The binder covers a mostly helical surface on an MmcQ family protein from Kingella kingae. Two helical stretches and the loops beside them present a tryptophan and several leucines among polar and charged side chains.

Target sequence: MAGTTHRPTIWCIARIFVDKIPTYAVYRHSSNRKWFAIVMQIAGTQIGLDDVDNLAVVNVKLLPEWITQLSGQHGFAPAYHMNKKHWLSVRLDNTLPSSQIVDLLKTGFEQTR

Starting antibody Fv: VH: QVQLQESGPGLVKPSETLSLTCTVSGFSDSFALNHWVRQAPGKGLEWLGVISDLKFARYNTPFTSRLTISVDTSKNQFSLKLSSVTAADTAVYYCARRSMESDLHWGQGTLVTVSS VL: EIVLTQSPDFQSVTPKEKVTITCRASQSVENYLHWYQQKPDQSPKLLIKHASELVSGIPSRFSGSGSGTDFTLTINSLEAEDAATYYCQQRYGMPLTFGQGTKLEIK

The two are predicted to dock like this:
């Protein structure tokens, strides 16, 4: 099963750390339908990884001061197809501990409420 | 509630290294940004830099060669080292911390005087 | 670097009057503009976050407005305790920057 899924709560996205990572999924608040996270596959070349064909990422909405602080650091990439000032791609290839990714997702969830 | 306290020597000789520590109580589990800001006597606020609890640091441009900010999350501390100080580095130094769930909390500030 | 320019640098004000302080950014900071109050020998105190959000515990006589490049802090009925220096700060881009400050005194 591939393609877009509709997920209203932060609990639903946390399953990507124990289940198979979806090819593409949009996660929305149930109350206002705003996107708070988008899981997708990107080509490794889109972030300078010539040896990697596909890479799972989660796009997270963050305040600019976190995005500018984290940009260029290992485990992150400029947001693909999202406003790069408000969104950041987080690698789902074990570059970062899942606990740190959950913390970033919690912030993105609160900022889109 | 979160509290921050700056500590370190109040007097530093020219050309030496200014070293300060900020101790944070009431630590949260959220990712945070840890800042240093200073204020020379009678002057405005100057942002020095930030370190995340993930240990990624960013420095204000004039300080990139002299400033190191570090964090020790196991001790709830972050620190500043400013090398090759001059009288122009005399200031009140503030630490400040913001978690993902809170606004910025400031320490009381500590005066550091650079003098022979 | 995003430069913040405040106006005025200094103002002497009669109690109960309305005070307006402006902050102009050299480029858009959207609404990531914050206002601080600093009294002598004290750390800065956050008054307004995100251009217009009043911080819990701050008196309602304080308000903020604006977006993009032009921002205003308003004190609707000045009280003696409001004598302080006020700073705007942007958190949109690195380095983080402050305005030069506006000092308010009571006549």
């Amino acid at each position: 099963m591939a393609g877009t899924t509709h997920r209203p709560t932060i609990w639903c996205i946390a399953r990507i750390f124990v289940d198979k990572i979806p090819t593409y999924a949009v996660y929305r608040h149930s109350s206002n339908r705003k996107w708070f996270a988008i899981v997708m596959q990107i080509a490794g070349t889109q972030i300078g990884l010539d040896d990697v064909d596909n890479l799972a990422v989660v796009n997270v909405k963050l305040l600019p001061e976190w995005i500018t602080q984290l940009s260029g650091q290992h485990g992150f990439a400029p947001a693909y197809h999202m406003n790069k000032k408000h969104w950041l791609s987080v690698r789902l290839d074990n570059t970062l501990p899942s606990s740190q990714i959950v913390d970033l997702l919690k912030t993105g969830f609160e900022q889109t409420r | 509630q979160v509290q921050l306290q700056e500590s370190g020597p109040g007097l530093v000789k020219p050309s030496e290294t200014l070293s300060l520590t900020c101790t944070v109580s009431g630590f949260s589990d959220s990712f945070a940004l840890n800042h240093w800001v200073r204020q020379a006597p009678g002057k405005g606020l100057e942002w020095l830099g930030v370190i995340s609890d993930l240990k990624f640091a960013r420095y204000n441009t004039p300080f990139t060669s002299r400033l190191t900010i570090s964090v020790d999350t196991s001790k709830n501390q972050f620190s500043l080292k400013l090398s090759s100080v001059t009288a122009a580095d005399t200031a009140v130094y503030y630490c400040a911390r913001r978690s993902m769930e809170s606004d910025l909390h400031w320490g009381q500030g500590t005066l550091v005087t650079v003098s022979s | 670097e995003i430069v913040l320019t405040q106006s005025p640098d200094f103002q002497s004000v009669t109690p109960k009057e309305k005070v307006t302080i402006t902050c102009r950014a050299s480029q858009s900071v959207e609404n990531y503009l914050h206002w601080y109050q600093q009294k002598p020998d004290q750390s800065p105190k956050l008054l307004i976050k995100h251009a217009s959000e009043l911080v819990s515990g701050i008196p309602s006589r304080f308000s903020g407005s604006g977006s993009g490049t032009d921002f205003t802090l308003t004190i609707n009925s000045l009280e003696a305790e409001d004598a302080a220096t006020y700073y705007c700060q942007q958190r949109y881009g690195m380095p983080l920057t402050f305005g030069q400050g506006t000092k308010l005194e009571i006549k």

All structures and effects on binding here are computational predictions, not measurements. Numbering runs sequentially along each chain shown, rather than by an antibody scheme. Binder residues are marked heavy-chain or light-chain, and unmarked residues belong to the target. Each step mutates the incumbent, the best design so far.

## Step 1: CDR-L3

Does light-chain M94N weaken the interaction with the target? Yes, it is predicted to, and the incumbent stays. The methionine rests against Gln69, whereas the asparagine variant cannot be placed reliably. A shorter, polar side chain may cover this spot less well.

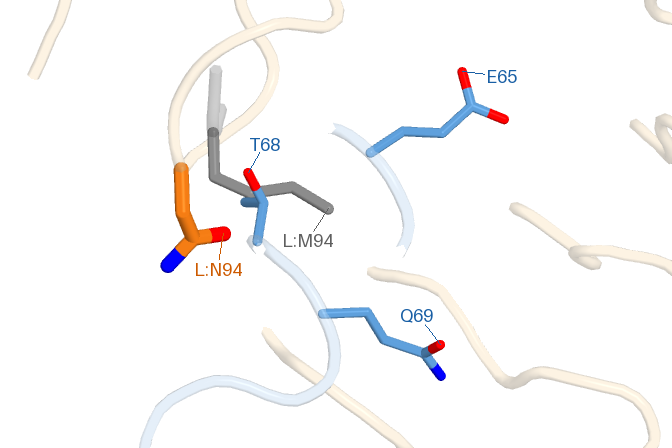
Light-chain M94N near Glu65, Thr68 and Gln69, with the old side chain gray, the new one orange and target residues blue. In every panel, a dashed line is a polar contact in that particular model; the description keeps to bonds found in a majority of the models.

## Step 2: CDR-H2 and CDR-H3

Should heavy-chain F56K/M100L go into the affinity-maturation round? Yes; it boosts predicted binding, and both mutations are carried forward.

The phenylalanine lies against Leu70, Gln73 and Phe76. Lysine keeps the Gln73 contact and a backbone hydrogen bond to Gln69, and adds hydrogen bonds to the backbone of Thr68 and Ser71, where a helix ends. Heavy-chain Arg58 loses its bonds to the target backbone, while heavy-chain Phe31 picks up Phe76 and Gln100. Leucine retains methionine's contacts with Trp66 and Thr107 and also reaches Asp103 and Leu104, plausibly fitting better between the helices. Either mutation could account for the gain.

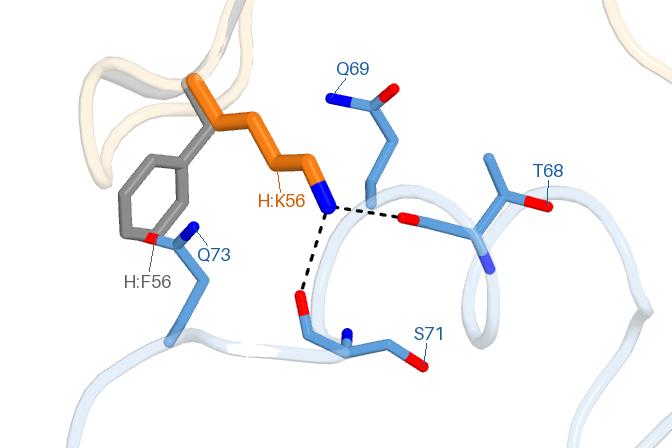
Heavy-chain F56K beside Thr68, Gln69, Ser71 and Gln73, with the old binder laid onto the new pose.

## Step 3: CDR-H1 and CDR-H3

What verdict would you give heavy-chain L33F/R98K? Unfavourable; predicted binding falls sharply, and the pair is dropped. In the incumbent, the leucine nestles among Glu65, Trp66 and Gln69, and the arginine forms a salt bridge with Glu65. The variant has no dependable pose, so crowding by the ring and lysine's shorter reach are only possibilities.

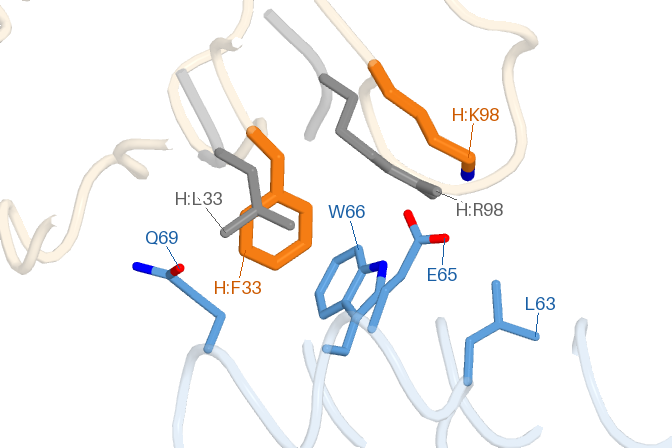
Heavy-chain L33F/R98K with Leu63, Glu65, Trp66 and Gln69.

## Step 4: CDR-H2 and CDR-L1

How does heavy-chain K56Q with light-chain E30L compare with the incumbent? It is predicted to underperform badly and is set aside. The mutations replace the lysine that bonds to the target backbone and the glutamate that hydrogen-bonds to His86. Losing polar anchors may matter, but the modelled complex is too uncertain to show the cause.

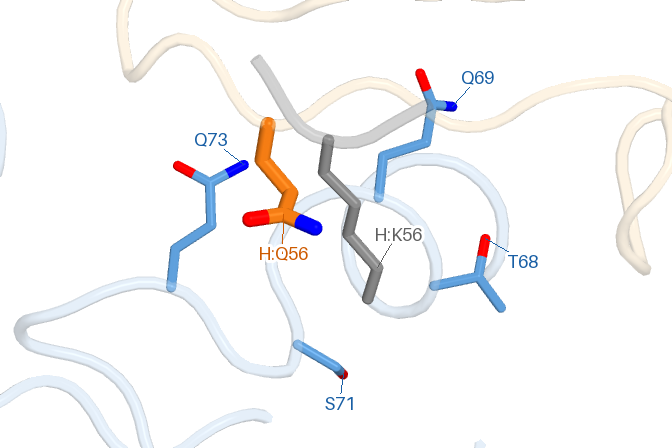
Heavy-chain K56Q near Thr68, Gln69, Ser71 and Gln73.

## Step 5: CDR-H3 and CDR-L3

Does heavy-chain L100Y with light-chain R91K reduce the binder's hold? Yes, the predicted hold is much weaker, so neither is kept. Tyrosine may be too bulky for leucine's place between Trp66 and the second helix, and lysine may not reproduce arginine's salt bridge with Glu65. No trustworthy pose emerges to test either idea.

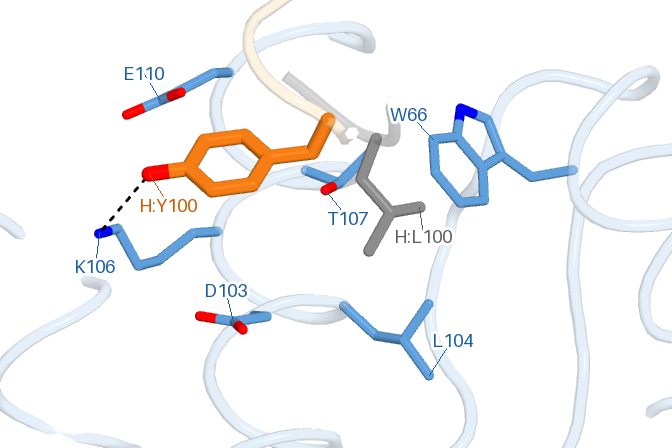
Heavy-chain L100Y among Trp66, Asp103, Leu104 and Thr107.

## Step 6: CDR-H1 and CDR-H2

Would heavy-chain S30R/K56L tighten or loosen the grip? Loosen it greatly, by prediction, so the incumbent stands. Arginine turns serine's hydrogen bond with Asp103 into a salt bridge. Leucine, however, keeps only the Gln73 contact, losing lysine's links to Thr68, Gln69 and Ser71. A new salt bridge evidently does not guarantee a better interface, though the blame cannot be divided here.

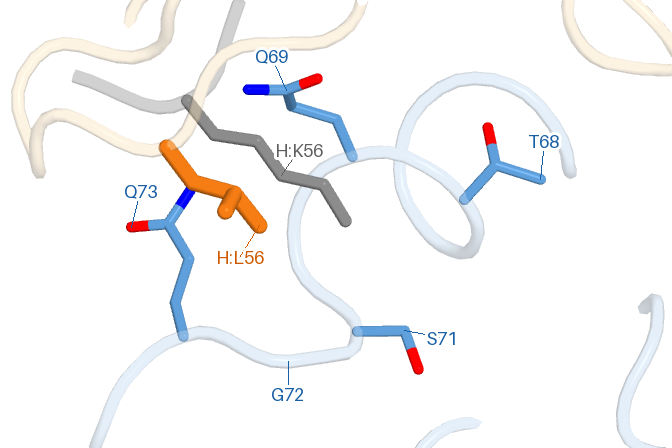
Heavy-chain K56L beside Thr68, Gln69, Ser71, Gly72 and Gln73.

## Step 7: CDR-L3

Does light-chain M94Y weaken the interaction? No, the computed interaction tightens, and tyrosine joins the incumbent. Methionine at this stage touches only Thr68. Tyrosine lies across Glu65, Thr68 and Gln69 and hydrogen-bonds to the Glu65 backbone. It probably succeeds by combining a polar group with the reach and broad surface that asparagine lacks.

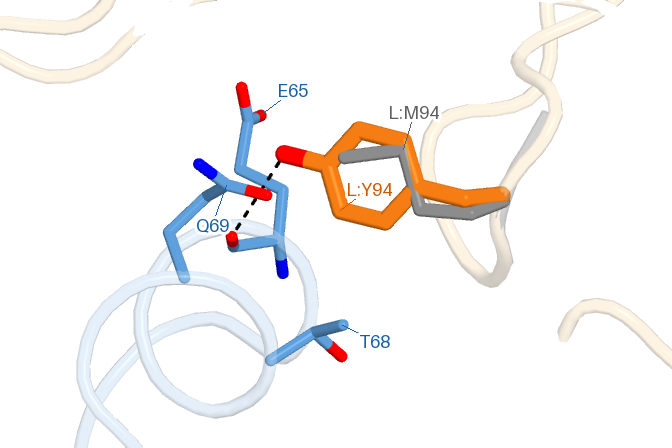
Light-chain M94Y with Glu65, Thr68 and Gln69.

## Step 8: CDR-H1 and CDR-L3

Should heavy-chain L33Y with light-chain R91K go forward? No; it severely undermines predicted binding. The original leucine and arginine both contact Glu65, and their replacement leaves the binder's placement uncertain. As in step 3, a ring may crowd the leucine's site, but light-chain R91K has also appeared in a large loss.

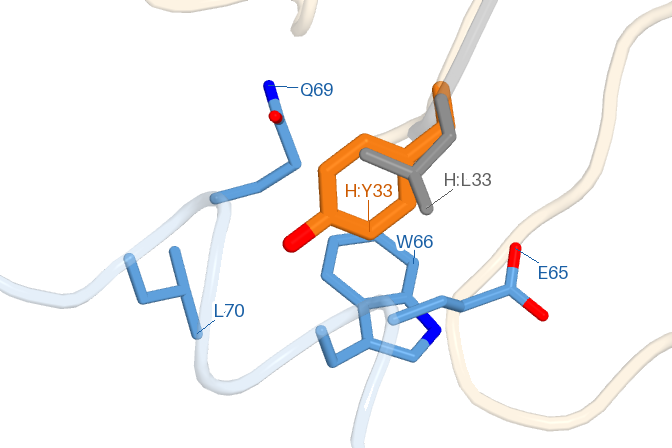
Heavy-chain L33Y near Glu65, Trp66, Gln69 and Leu70, with the variant laid onto the earlier design's pose.

## Step 9: CDR-H2 and CDR-H3

What is your verdict on heavy-chain V50K/E101N? Unfavourable; modelled binding drops steeply, and the pair is discarded. Both original residues only graze the target. Lysine now hydrogen-bonds to Gln69, and asparagine to the backbone of Asp103 and Thr107. However, heavy-chain Arg58 loses its Gln69 bond and Thr68 contact, and light-chain Arg91 its Glu65 salt bridge. The added positive charge may disturb this polar network.

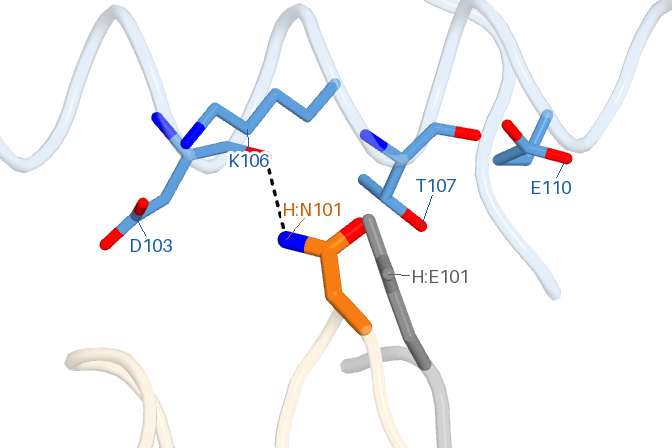
Heavy-chain E101N with Asp103, Lys106, Thr107 and Glu110.

## Step 10: CDR-H1

How does heavy-chain S30E/A32F measure up? It is expected to underperform the incumbent and is not kept. Serine only skims Gln100 and Asp103, whereas glutamate hydrogen-bonds to the target's Ser99 but brings negative charge near Asp103. Phenylalanine, like alanine, hardly meets Trp66. Repulsion may contribute, although neither mutation is tested alone.

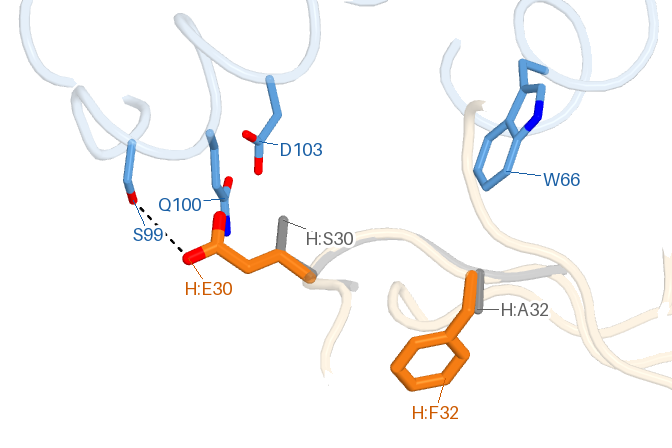
Heavy-chain S30E/A32F near the target's Trp66, Ser99, Gln100 and Asp103.

## Step 11: CDR-H3 and CDR-L3

Does heavy-chain E101N with light-chain Y92Q reduce the hold? No, the predicted hold is about the same, and the incumbent remains. Asparagine bonds to the Thr107 backbone, while glutamine gives up tyrosine's packing and backbone hydrogen bond with Lys85. These effects may cancel. The result also points toward heavy-chain V50K as the likelier problem in step 9.

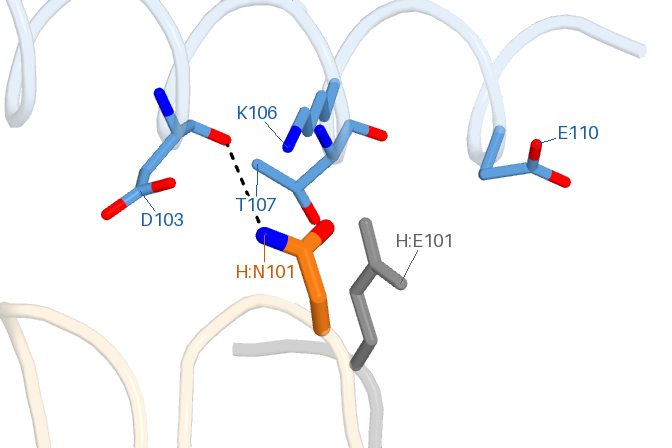
Heavy-chain E101N beside Asp103, Lys106, Thr107 and Glu110.

## Step 12: CDR-L1

Would light-chain Y32H tighten or loosen the grip? Neither, by prediction, so tyrosine stays. It touches Leu63, Pro64 and His86 and hydrogen-bonds to His86, whereas histidine retains only Pro64. The lost contacts appear to contribute little.

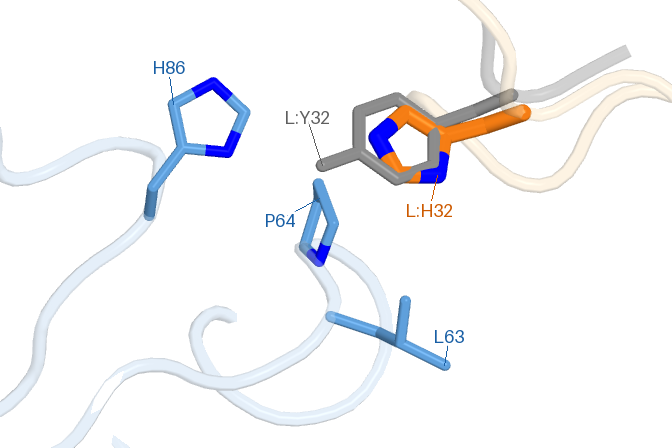
Light-chain Y32H with Leu63, Pro64 and His86.

## Step 13: CDR-H3

Does heavy-chain S99G/E101L weaken the interaction? No, the modelled interaction strengthens, and both mutations enter the incumbent.

Serine scarcely reaches Trp66, but glycine hydrogen-bonds to it through the backbone, perhaps because the loop can bend more freely. Leucine replaces a barely engaged glutamate and settles against Thr107 and Glu110, adding nonpolar contact while removing a charge near an acidic residue. Heavy-chain His35 also gains a hydrogen bond to Glu65. The credit belongs to the pair.

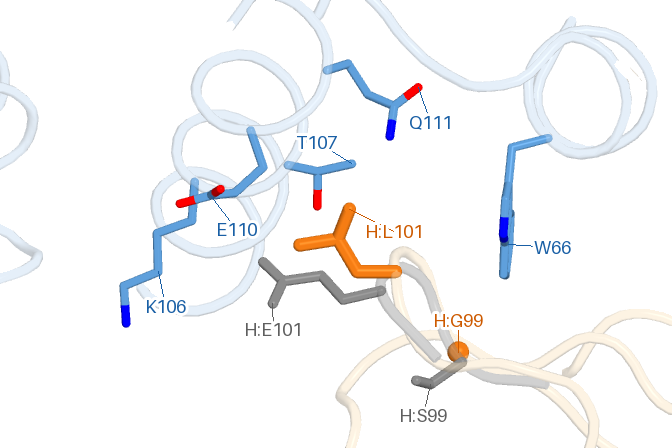
Heavy-chain S99G/E101L near Trp66, Lys106, Thr107, Glu110 and Gln111.

## Step 14: CDR-H1 and CDR-H2

Should heavy-chain S30D/R58N go into affinity maturation? It is optional; predicted binding is unaffected, and the incumbent is retained. Aspartate trades serine's Asp103 hydrogen bond for contact with Gln100. Asparagine preserves arginine's bond to Gln69 without its packing. The aspartate sits close to Asp103, so like charge alone seems insufficient to explain step 10.

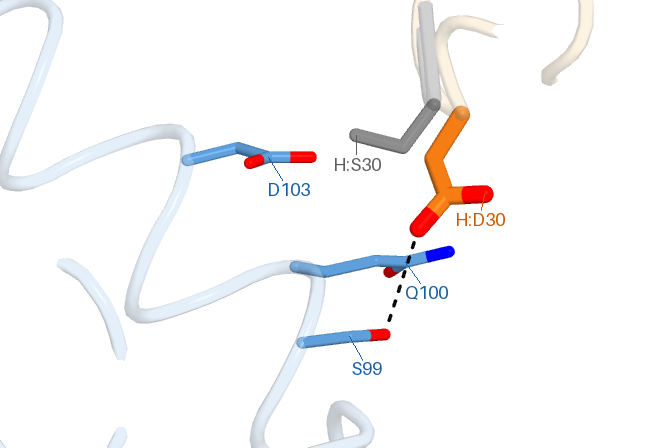
Heavy-chain S30D beside the target's Ser99, Gln100 and Asp103.

## Step 15: CDR-H1 and CDR-L3

What verdict fits heavy-chain A32F with light-chain R91S? Neutral; computed binding is flat, and neither is adopted. Phenylalanine again only brushes Trp66. Serine loses arginine's salt bridge but still touches Glu65, as light-chain Leu96 now does. That bridge seems dispensable, so its loss alone is unlikely to explain steps 5, 8 or 9.

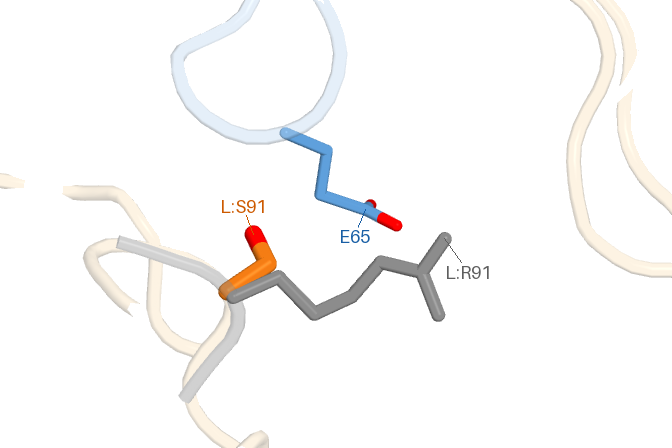
Light-chain R91S next to Glu65.

## Step 16: CDR-H1 and CDR-H3

How does heavy-chain L33F/L100I compare with the incumbent? It is predicted to fall far short and is rejected. Isoleucine keeps its predecessor's contacts and adds a backbone bond to Thr107, but phenylalanine loses the contact with Glu65. The hydrogen bonds gained in step 13 disappear, along with the Glu110 contact. The ring may be displacing neighbouring loops, although isoleucine's different branching could contribute.

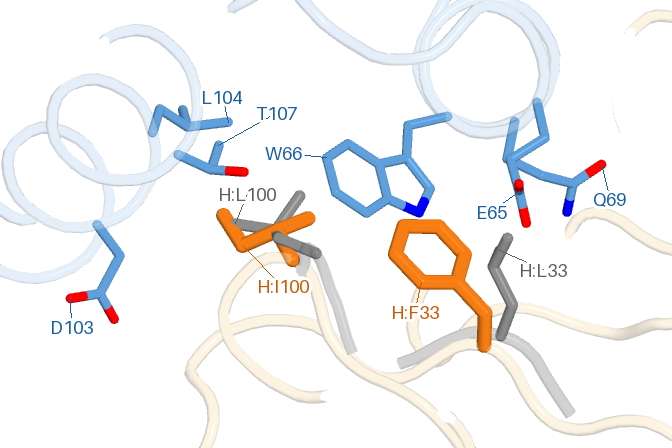
Heavy-chain L33F/L100I with Glu65, Trp66, Gln69, Asp103, Leu104 and Thr107.

## Step 17: CDR-H1

Does heavy-chain F31D reduce the hold? Yes, the predicted hold weakens, so phenylalanine stays. Its ring touches Trp66, Leu70, Phe76, Gln100 and Leu104, while aspartate reaches only Trp66. A small, charged side chain probably suits this largely hydrophobic patch poorly.

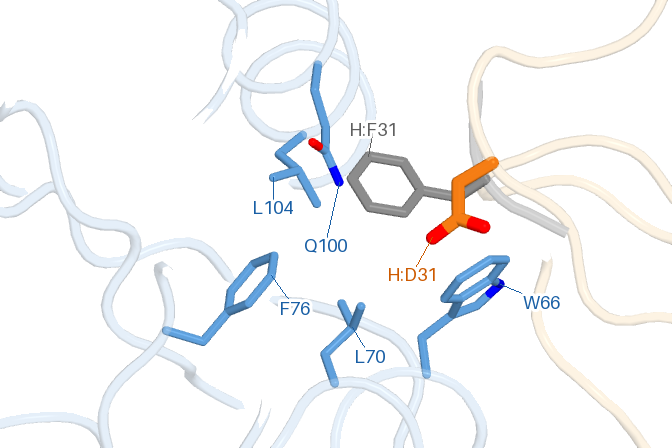
Heavy-chain F31D among Trp66, Leu70, Phe76, Gln100 and Leu104.

## Step 18: CDR-H2 and CDR-L2

Would heavy-chain K56V with light-chain H50Y tighten or loosen the grip? Neither is expected, and the incumbent stands. Valine loses lysine's bonds to Thr68 and Ser71 but, unlike leucine in step 6, keeps the packing and backbone bond with Gln69. Tyrosine leans on Leu63, which histidine hardly reaches. Either that contact compensates, or lysine's side-chain bonds matter little.

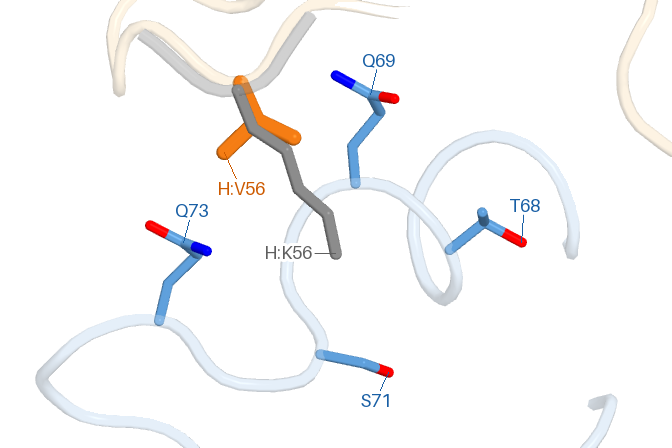
Heavy-chain K56V near Thr68, Gln69, Ser71 and Gln73.

## The resulting design

The best design combines heavy-chain F56K/S99G/M100L/E101L with light-chain M94Y. It is predicted to bind far better than the start, with a confidently modelled interface.

Final sequence: VH: QVQLQESGPGLVKPSETLSLTCTVSGFSDSFALNHWVRQAPGKGLEWLGVISDLKKARYNTPFTSRLTISVDTSKNQFSLKLSSVTAADTAVYYCARRGLLSDLHWGQGTLVTVSS VL: EIVLTQSPDFQSVTPKEKVTITCRASQSVENYLHWYQQKPDQSPKLLIKHASELVSGIPSRFSGSGSGTDFTLTINSLEAEDAATYYCQQRYGYPLTFGQGTKLEIK

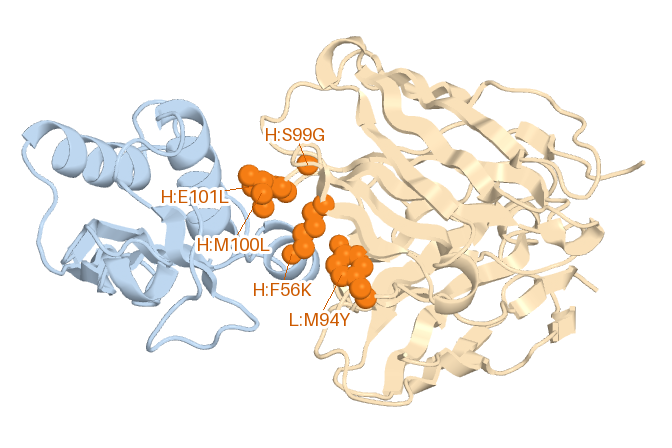
The whole final complex, with the target pale blue, the binder pale orange and side chains that differ from the start as orange spheres.

## What this target wants

The predictions favour hydrophobic coverage of Trp66 and the neighbouring helix, supplied by aromatic heavy-chain Phe31 and leucines at heavy-chain 33, 100 and 101. Heavy-chain Gly99 adds a backbone bond to Trp66.

Around Glu65, Thr68 and Gln69, they favour packing combined with hydrogen bonding, most clearly from light-chain Tyr94. Heavy-chain His35 and heavy-chain Arg98 partner Glu65. At heavy-chain 56, keeping the hold on Gln69 may matter more than lysine's charge. Light-chain 32 is more forgiving, as are light-chain 91 and heavy-chain 58 in some pairings.

The predictions argue directly against aspartate at heavy-chain 31 and asparagine at light-chain 94. On evidence from paired mutations only, they also discourage aromatic rings at heavy-chain 33 and, less certainly, lysine at heavy-chain 50 or light-chain 91 and tyrosine at heavy-chain 100.